# A helical minibinder against an EthD domain protein

An arginine on the surface of the target, an EthD domain-containing protein from Sphingomonadaceae, offers a binder both a positive charge and a long aliphatic stem. It borders a helical site where hydrophobic residues lie among charged ones. Every structure and outcome discussed here is a computational prediction, not a measurement.

Target sequence: MMFKVMWLMKRKAGTSMQDLIDYYESTHSVLGAKLFKENNFRPVKYMRKYLHPMGDPMSEGENSRETEPEYDVAMEMWFHSREDFDRLVEFASSEAVADMIIADERRFLDRERRAVFILEEHETHFG

Starting binder, 72 residues: NAKEKRAITREVIEAWLDFVQKQLAAGRADKKDVGNSLGDLFATVKQIEASNDLEEQEKIASDYISYLESQL

Folding the sequences together gives this model.
Amino acid sequence: MMFKVMWLMKRKAGTSMQDLIDYYESTHSVLGAKLFKENNFRPVKYMRKYLHPMGDPMSEGENSRETEPEYDVAMEMWFHSREDFDRLVEFASSEAVADMIIADERRFLDRERRAVFILEEHETHFG
Amino acid sequence: NAKEKRAITREVIEAWLDFVQKQLAAGRADKKDVGNSLGDLFATVKQIEASNDLEEQEKIASDYISYLESQL
């Protein structure tokens, strides 16, 4: 059974969605992937899902497309086990590694606007 | 002391991030190049962490930052 974690994050004030995508894909995700590989952390998946707002087609009120979204990106990591995730977190929390991750995140994210979830999936199969 | 060493390490990290961004913006680096330079960063951090002499820590950091600047 996969262990799946999601971070919801907001981009740094004064930047565009394209700025977020450009930096996350060209720099932050590259540094993260290399760091994980070199230290024997191999997530099954490391995904960035950029959240482009749309009006709620099932809304009973006015579409709130004019409201600034709370988050701009949902990043997911999937692991074979909780233990693999825990090892990665322990490593990422070490002083120098944490300092690098935090310093890089401050270049493109608002670190005060984030939420983290463990995902429990229930699926309907159409077929 | 521990606070001063961590401040020096943070300065090195910030200089390295600036260097990486400049190389990517100029088209002088790709993913492999960024990844290879990460090893150099953490090797430098380990040298600073292994030192108990503030002047030595500062010299390791300034030499590395100067090296990065020479590669721009």
């Amino acid at each position: 059974m996969m262990f799946k974690v999601m971070w919801l994050m907001k981009r740094k004030a004064g930047t565009s969605m394209q700025d977020l995508i450009d930096y996350y894909e060209s720099t932050h995700s590259v540094l993260g992937a290399k760091l994980f590989k070199e230290n024997n952390f191999r997530p099954v998946k490391y995904m960035r899902k950029y959240l482009h707002p749309m009006g709620d087609p099932m809304s009973e009120g006015e579409n709130s497309r004019e409201t600034e979204p709370e988050y701009d990106v949902a990043m997911e990591m999937w692991f074979h086990s909780r233990e693999d995730f825990d090892r990665l977190v322990e490593f990422a929390s070490s002083e120098a590694v944490a300092d690098m991750i935090i310093a890089d995140e401050r270049r493109f994210l608002d670190r005060e606007r984030r939420a983290v979830f463990i995902l429990e999936e229930h699926e309907t199969h159409f077929g | 002391n521990a606070k001063e060493k961590r401040a020096i390490t943070r300065e090195v990290i910030e200089a390295w991030l600036d260097f990486v961004q400049k190389q990517l913006a100029a088209g002088r680096a790709d993913k492999k190049d960024v990844g290879n330079s990460l090893g150099d960063l953490f090797a430098t951090v380990k040298q600073i962490e292994a030192s108990n002499d503030l002047e030595e820590q500062e010299k390791i950091a300034s030499d590395y930052i100067s090296y990065l600047e020479s590669q721009l």

On the binder's first helix, R6 and R10 form salt bridges with target D99, and R6 also with target E95. Binder E14 and D18 pair with the arginine, target R107, while I13 and L17 supply nonpolar contacts. On the second helix, V34, L38 and F42 cover a patch including target V30, L31, L35 and M100. Each design mutates the current lead, initially this starting binder, and is compared with it.

## L17F/Q23E

L17F/Q23E ranks far worse. Binder L17 rests against target A103, D104 and R107, whereas binder Q23 has no steady contact. The variant cannot be placed reliably on the target, so neither mutation can be singled out.

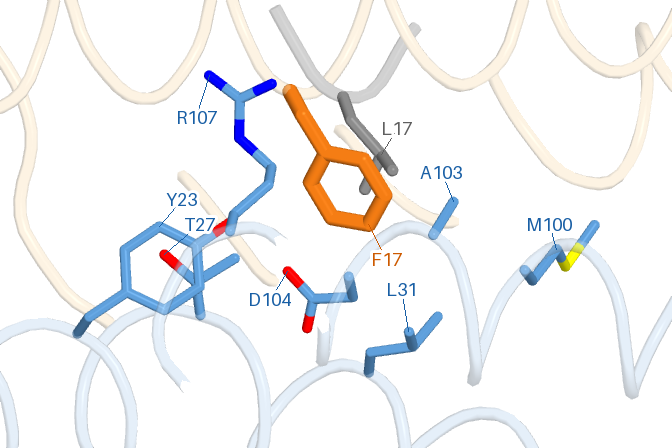
L17F near target A103, D104 and R107, with the old side chain gray, the new one orange and target residues blue. Throughout, dashed lines are the polar contacts of just the one model drawn; the text counts only contacts that most of the models share.

## L17D/K31Q/V45L

Predicted affinity is much lower for L17D/K31Q/V45L, whose pose is uncertain. Aspartate replaces a leucine beside the target's acidic D104, plausibly trading packing for repulsion. The other mutations alter binder K31, which lies against target V30, and V45, which grazes target A96.

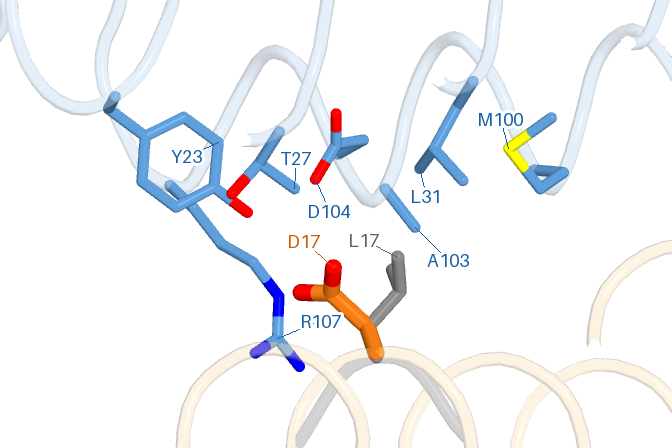
L17D near target D104 and R107, with the variant superimposed on the earlier pose.

## R10Q/I13R/E14A

R10Q/I13R/E14A is expected to hurt badly, and no dependable complex emerges. It removes the charges that pair with target D99 and R107, and puts another charge where isoleucine meets target M100. Any of these could be responsible.

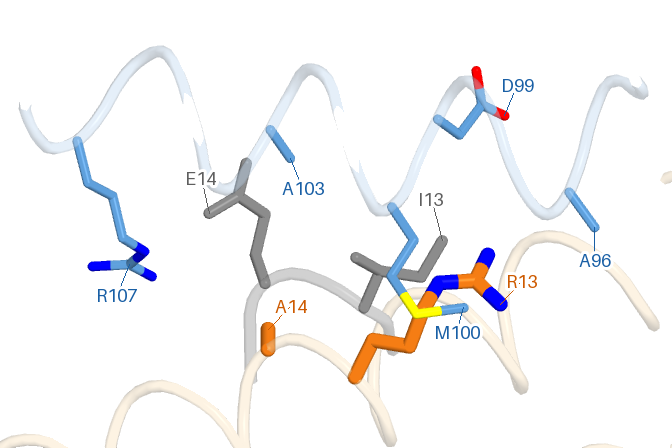
I13R and E14A near target D99, M100 and R107.

## L17F/E58K

L17F/E58K also ranks far worse, with no settled pose. Phenylalanine again enlarges the side chain facing target A103 and R107. The charge reversal falls on the third helix, without steady target contact, so the contacts leave the result unexplained.

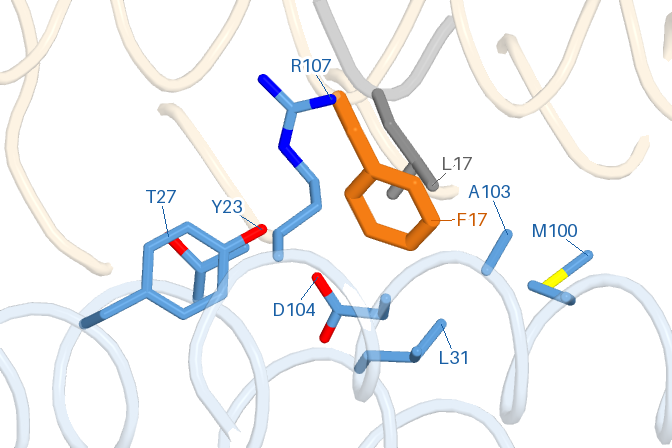
L17F beside target T27, A103 and R107.

## L17F/G35Y/Q71K

L17F/G35Y/Q71K is predicted to improve binding greatly and becomes the current lead. F17 keeps the leucine's partners and adds target T27. Where glycine only brushed target K34, Y35 lies against target V30, A33 and K34, with a backbone hydrogen bond to K34. Position 71 makes no steady contact before or after.

Neighbors adjust too: binder K31 gains target E25, L38 gains V30, and F42 gains L31. Binder W16 loses target L31, L38 loses L35, and Q21 loses its hydrogen bond to Y23. Since L17F also appears in poorly ranked designs, the new tyrosine surface is a plausible source of the gain, though it is not tested alone.

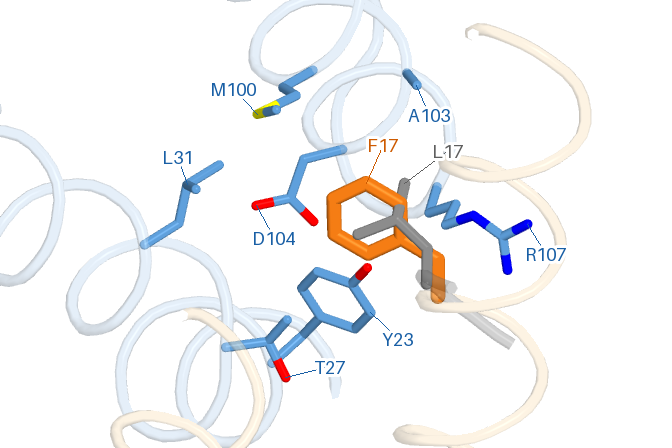
L17F among target Y23, T27, A103, D104 and R107.

## R6L/F17H

With R6L/F17H, predicted affinity falls sharply and the pose becomes unreliable. Leucine cannot form salt bridges with target E95 and D99, and the smaller, more polar histidine may cover target T27 and A103 less well than phenylalanine.

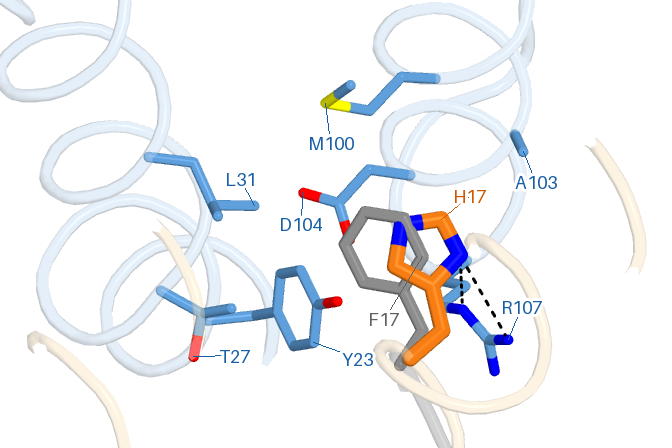
F17H near target T27, A103 and R107.

## R6F/K31R/E49R

R6F/K31R/E49R ranks far below the current lead and has no trustworthy placement. Binder position 6 again loses its charge. K31R keeps a charge but changes shape against target E25, S26 and V30, while E49R reverses one that only skims target A96.

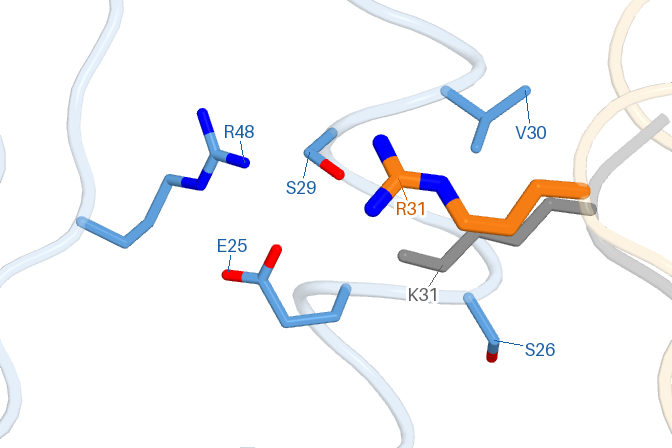
K31R near target E25, S26 and V30.

## R6H/L38D

R6H/L38D is predicted to impair binding severely, leaving the pose unresolved. Mostly neutral histidine is a doubtful partner for target E95 and D99. Aspartate replaces a leucine nestled against target V30, L31 and K34, where shedding water from a carboxylate is probably costly.

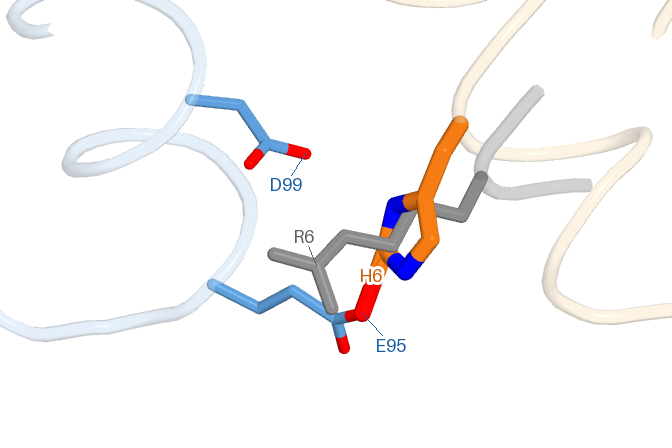
R6H beside target E95 and D99.

## G39V/F42Y/E49M

G39V/F42Y/E49M ranks much worse and yields no credible complex. Binder F42 sits among target L31, K34, L35, E38 and M100, where an added hydroxyl may not fit. Valine adds bulk close to target K34, and methionine replaces a marginal contact with target A96.

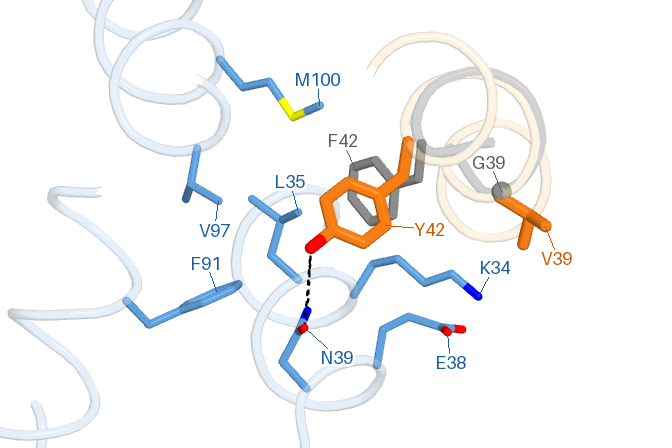
F42Y and G39V near target K34, L35, E38 and M100.

## Q21E/E49Q

Predicted affinity is higher for Q21E/E49Q, which becomes the current lead. Binder position 21 exchanges contact with target Y23 for a salt bridge with target R107, while position 49 loses its faint contact with target A96. The new charge pair may explain the gain, although E49Q could contribute.

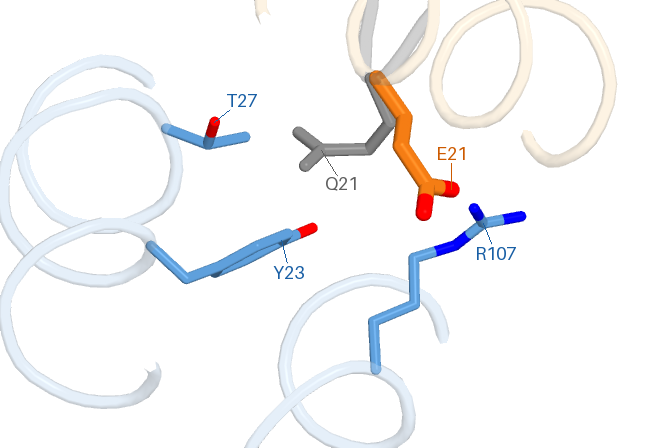
Q21E near target Y23, T27 and R107.

## K31Y/Y35D

K31Y/Y35D is expected to hurt considerably, and its pose is uncertain. A rigid ring replaces the flexible lysine beside target E25, S26 and V30. Aspartate might attract target K34, but cannot reproduce the tyrosine's broad cover of target V30 and A33.

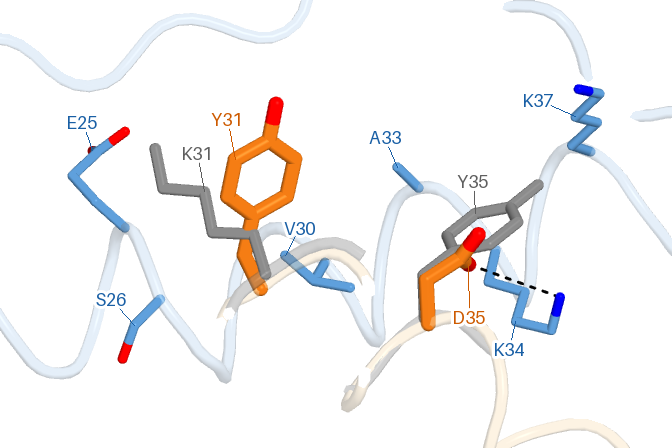
Y35D and K31Y near target E25, V30, A33 and K34.

## L38W/F42N

L38W/F42N ranks far worse, without a reliable pose. Both binder positions contact target L31 and K34. Tryptophan may crowd this patch, while asparagine gives up the ring that also reaches target L35 and M100.

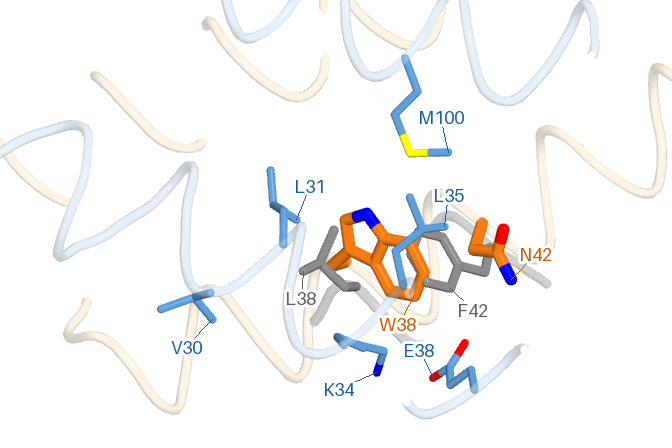
L38W and F42N near target L31, K34, L35 and M100.

## D18Q/K31H

Predicted affinity drops steeply with D18Q/K31H, and placement is doubtful. Glutamine removes the charge paired with target R107, and histidine lacks the lysine's reach along target E25, S26 and V30.

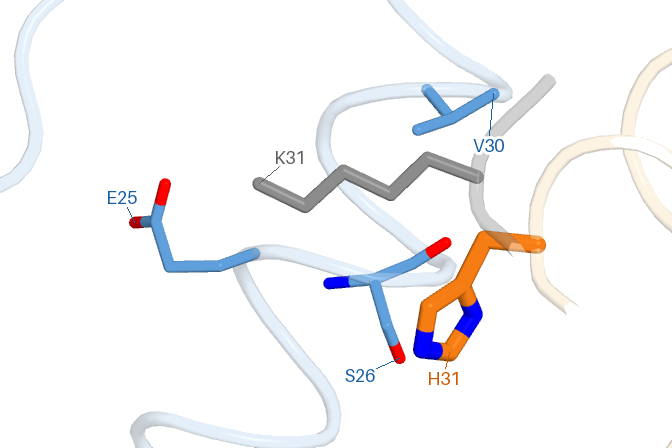
K31H beside target E25, S26 and V30.

## K31Q/L41M

K31Q/L41M likewise ranks far worse, with no dependable pose. Binder L41 has no steady target contact, which casts suspicion on the loss of lysine near the acidic target E25. An effect of methionine on the binder's own fold remains possible.

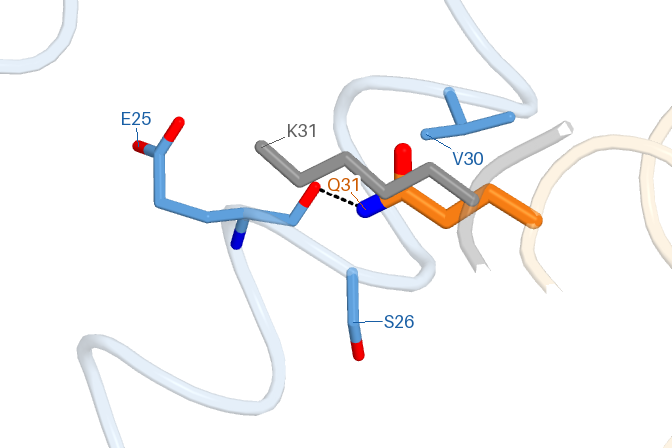
K31Q beside target E25, S26 and V30.

## R6E/L24R/F42I

R6E/L24R/F42I is predicted to impair binding heavily, and no clear complex forms in the model. It turns an acid toward target E95 and D99, replaces the leucine touching target S26 with a charged residue, and shrinks the side chain facing target L35 and M100.

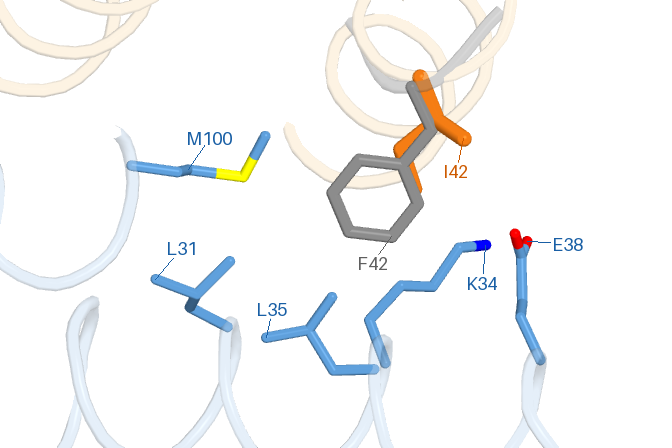
F42I near target L31, L35 and M100, with the variant superimposed on the earlier pose.

## R6E/D18N

R6E/D18N ranks much worse, again without a settled pose. Glutamate probably repels target E95 and D99, while asparagine keeps aspartate's shape but cannot form its salt bridge with target R107.

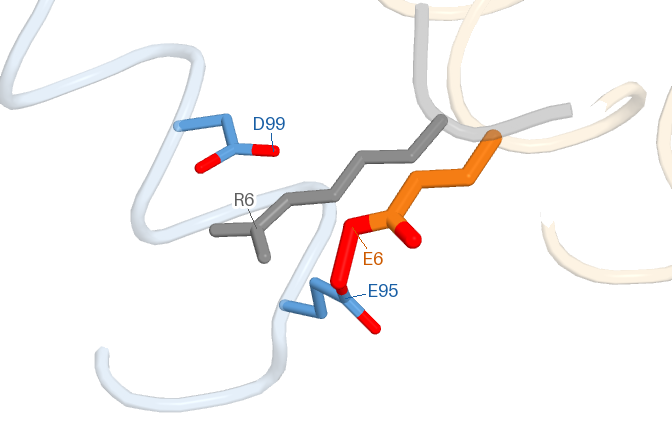
R6E beside target E95 and D99.

## V34A/Y35F

V34A/Y35F is expected to hurt greatly, and its placement is unreliable. Alanine offers target V30 less surface than valine does, and phenylalanine drops the hydroxyl from the ring lying along target K34. The cost of these modest deletions cannot be apportioned.

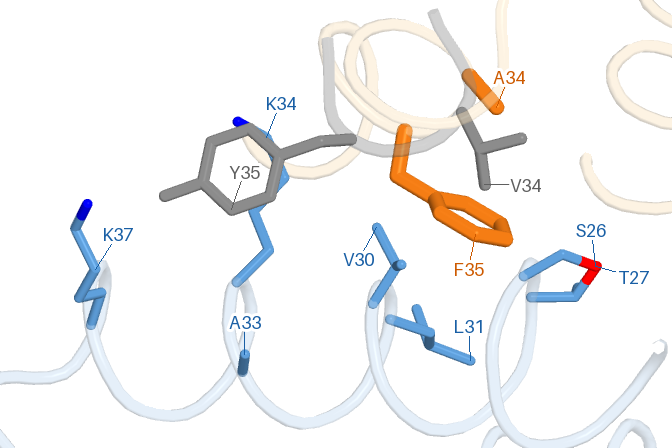
Y35F and V34A near target V30, A33 and K34.

## W16F/E21M

W16F/E21M ranks better and becomes the current lead. M21 gives up the salt bridge with target R107 and instead lies against both that residue and target Y23. Neither ring at position 16 has steady target contact. Binder V34 shifts from target V30 to T27, F17 loses target A103, and K31 loses target E25.

With binder E14 and D18 still pairing with target R107, nonpolar contact may be worth more here than another charge. W16F could also matter, through the binder's internal packing.

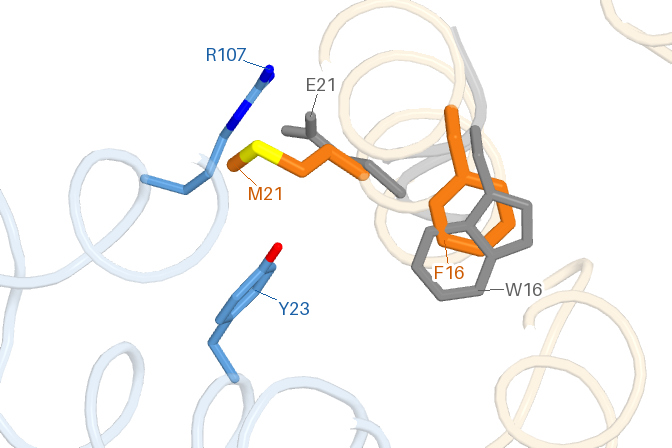
E21M and W16F, shown with target Y23 and R107.

## L24I/L38K

Predicted affinity is far lower for L24I/L38K, and the pose is unresolved. Isoleucine changes the branching of a side chain now touching target Y23. Lysine brings a charge against target V30 and L31 and near target K34, probably an unfavorable setting.

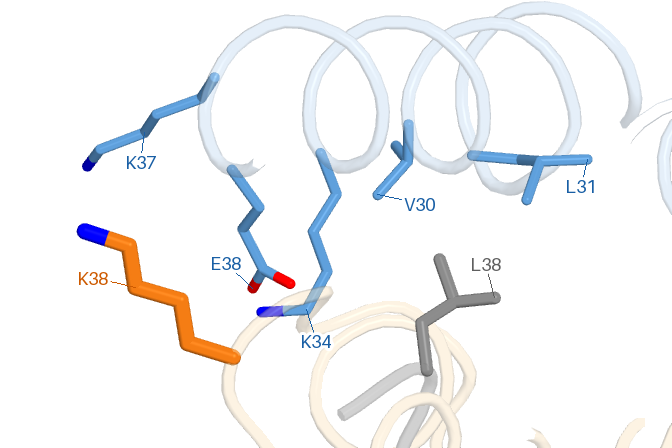
L38K near target V30, L31 and K34, with the variant superimposed on the earlier pose.

## What the predictions favor

The best design carries W16F/L17F/Q21M/G35Y/E49Q/Q71K. It ranks far above the starting binder, with a confidently predicted interface.

Final sequence: NAKEKRAITREVIEAFFDFVMKQLAAGRADKKDVYNSLGDLFATVKQIQASNDLEEQEKIASDYISYLESKL

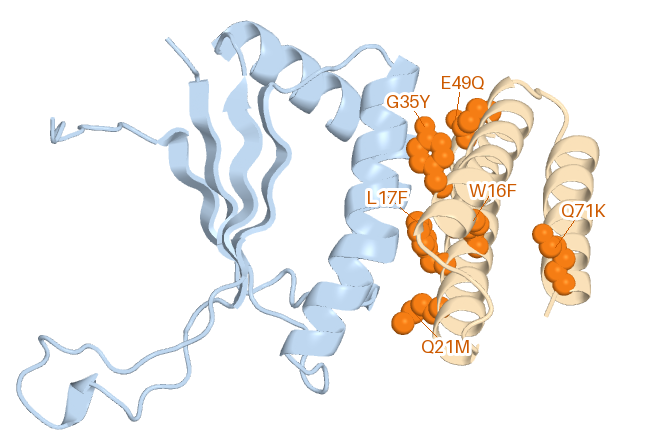
The final complex, with the target pale blue, the binder pale orange and side chains that differ from the start as orange spheres.

Because mutations always come in groups, preferences at individual positions are inferences. The predictions favor complementary charges along the first helix: arginines at binder positions 6 and 10 for target E95 and D99, and acids at 14 and 18 for target R107. They also favor nonpolar contact here, with I13 against target M100, F17 against T27 and R107, and M21 and L24 against Y23.

On the second helix, the favored residues are V34, Y35, L38 and F42, which together cover target T27, V30, L31, K34, L35 and M100. Lysine is favored at binder position 31, where every design with a replacement ranks far worse, even with arginine. The changes to avoid are removing the charges at binder positions 6, 10, 14 and 18, placing charges at 13, 17, 35 or 38, and altering the size or polarity of F42.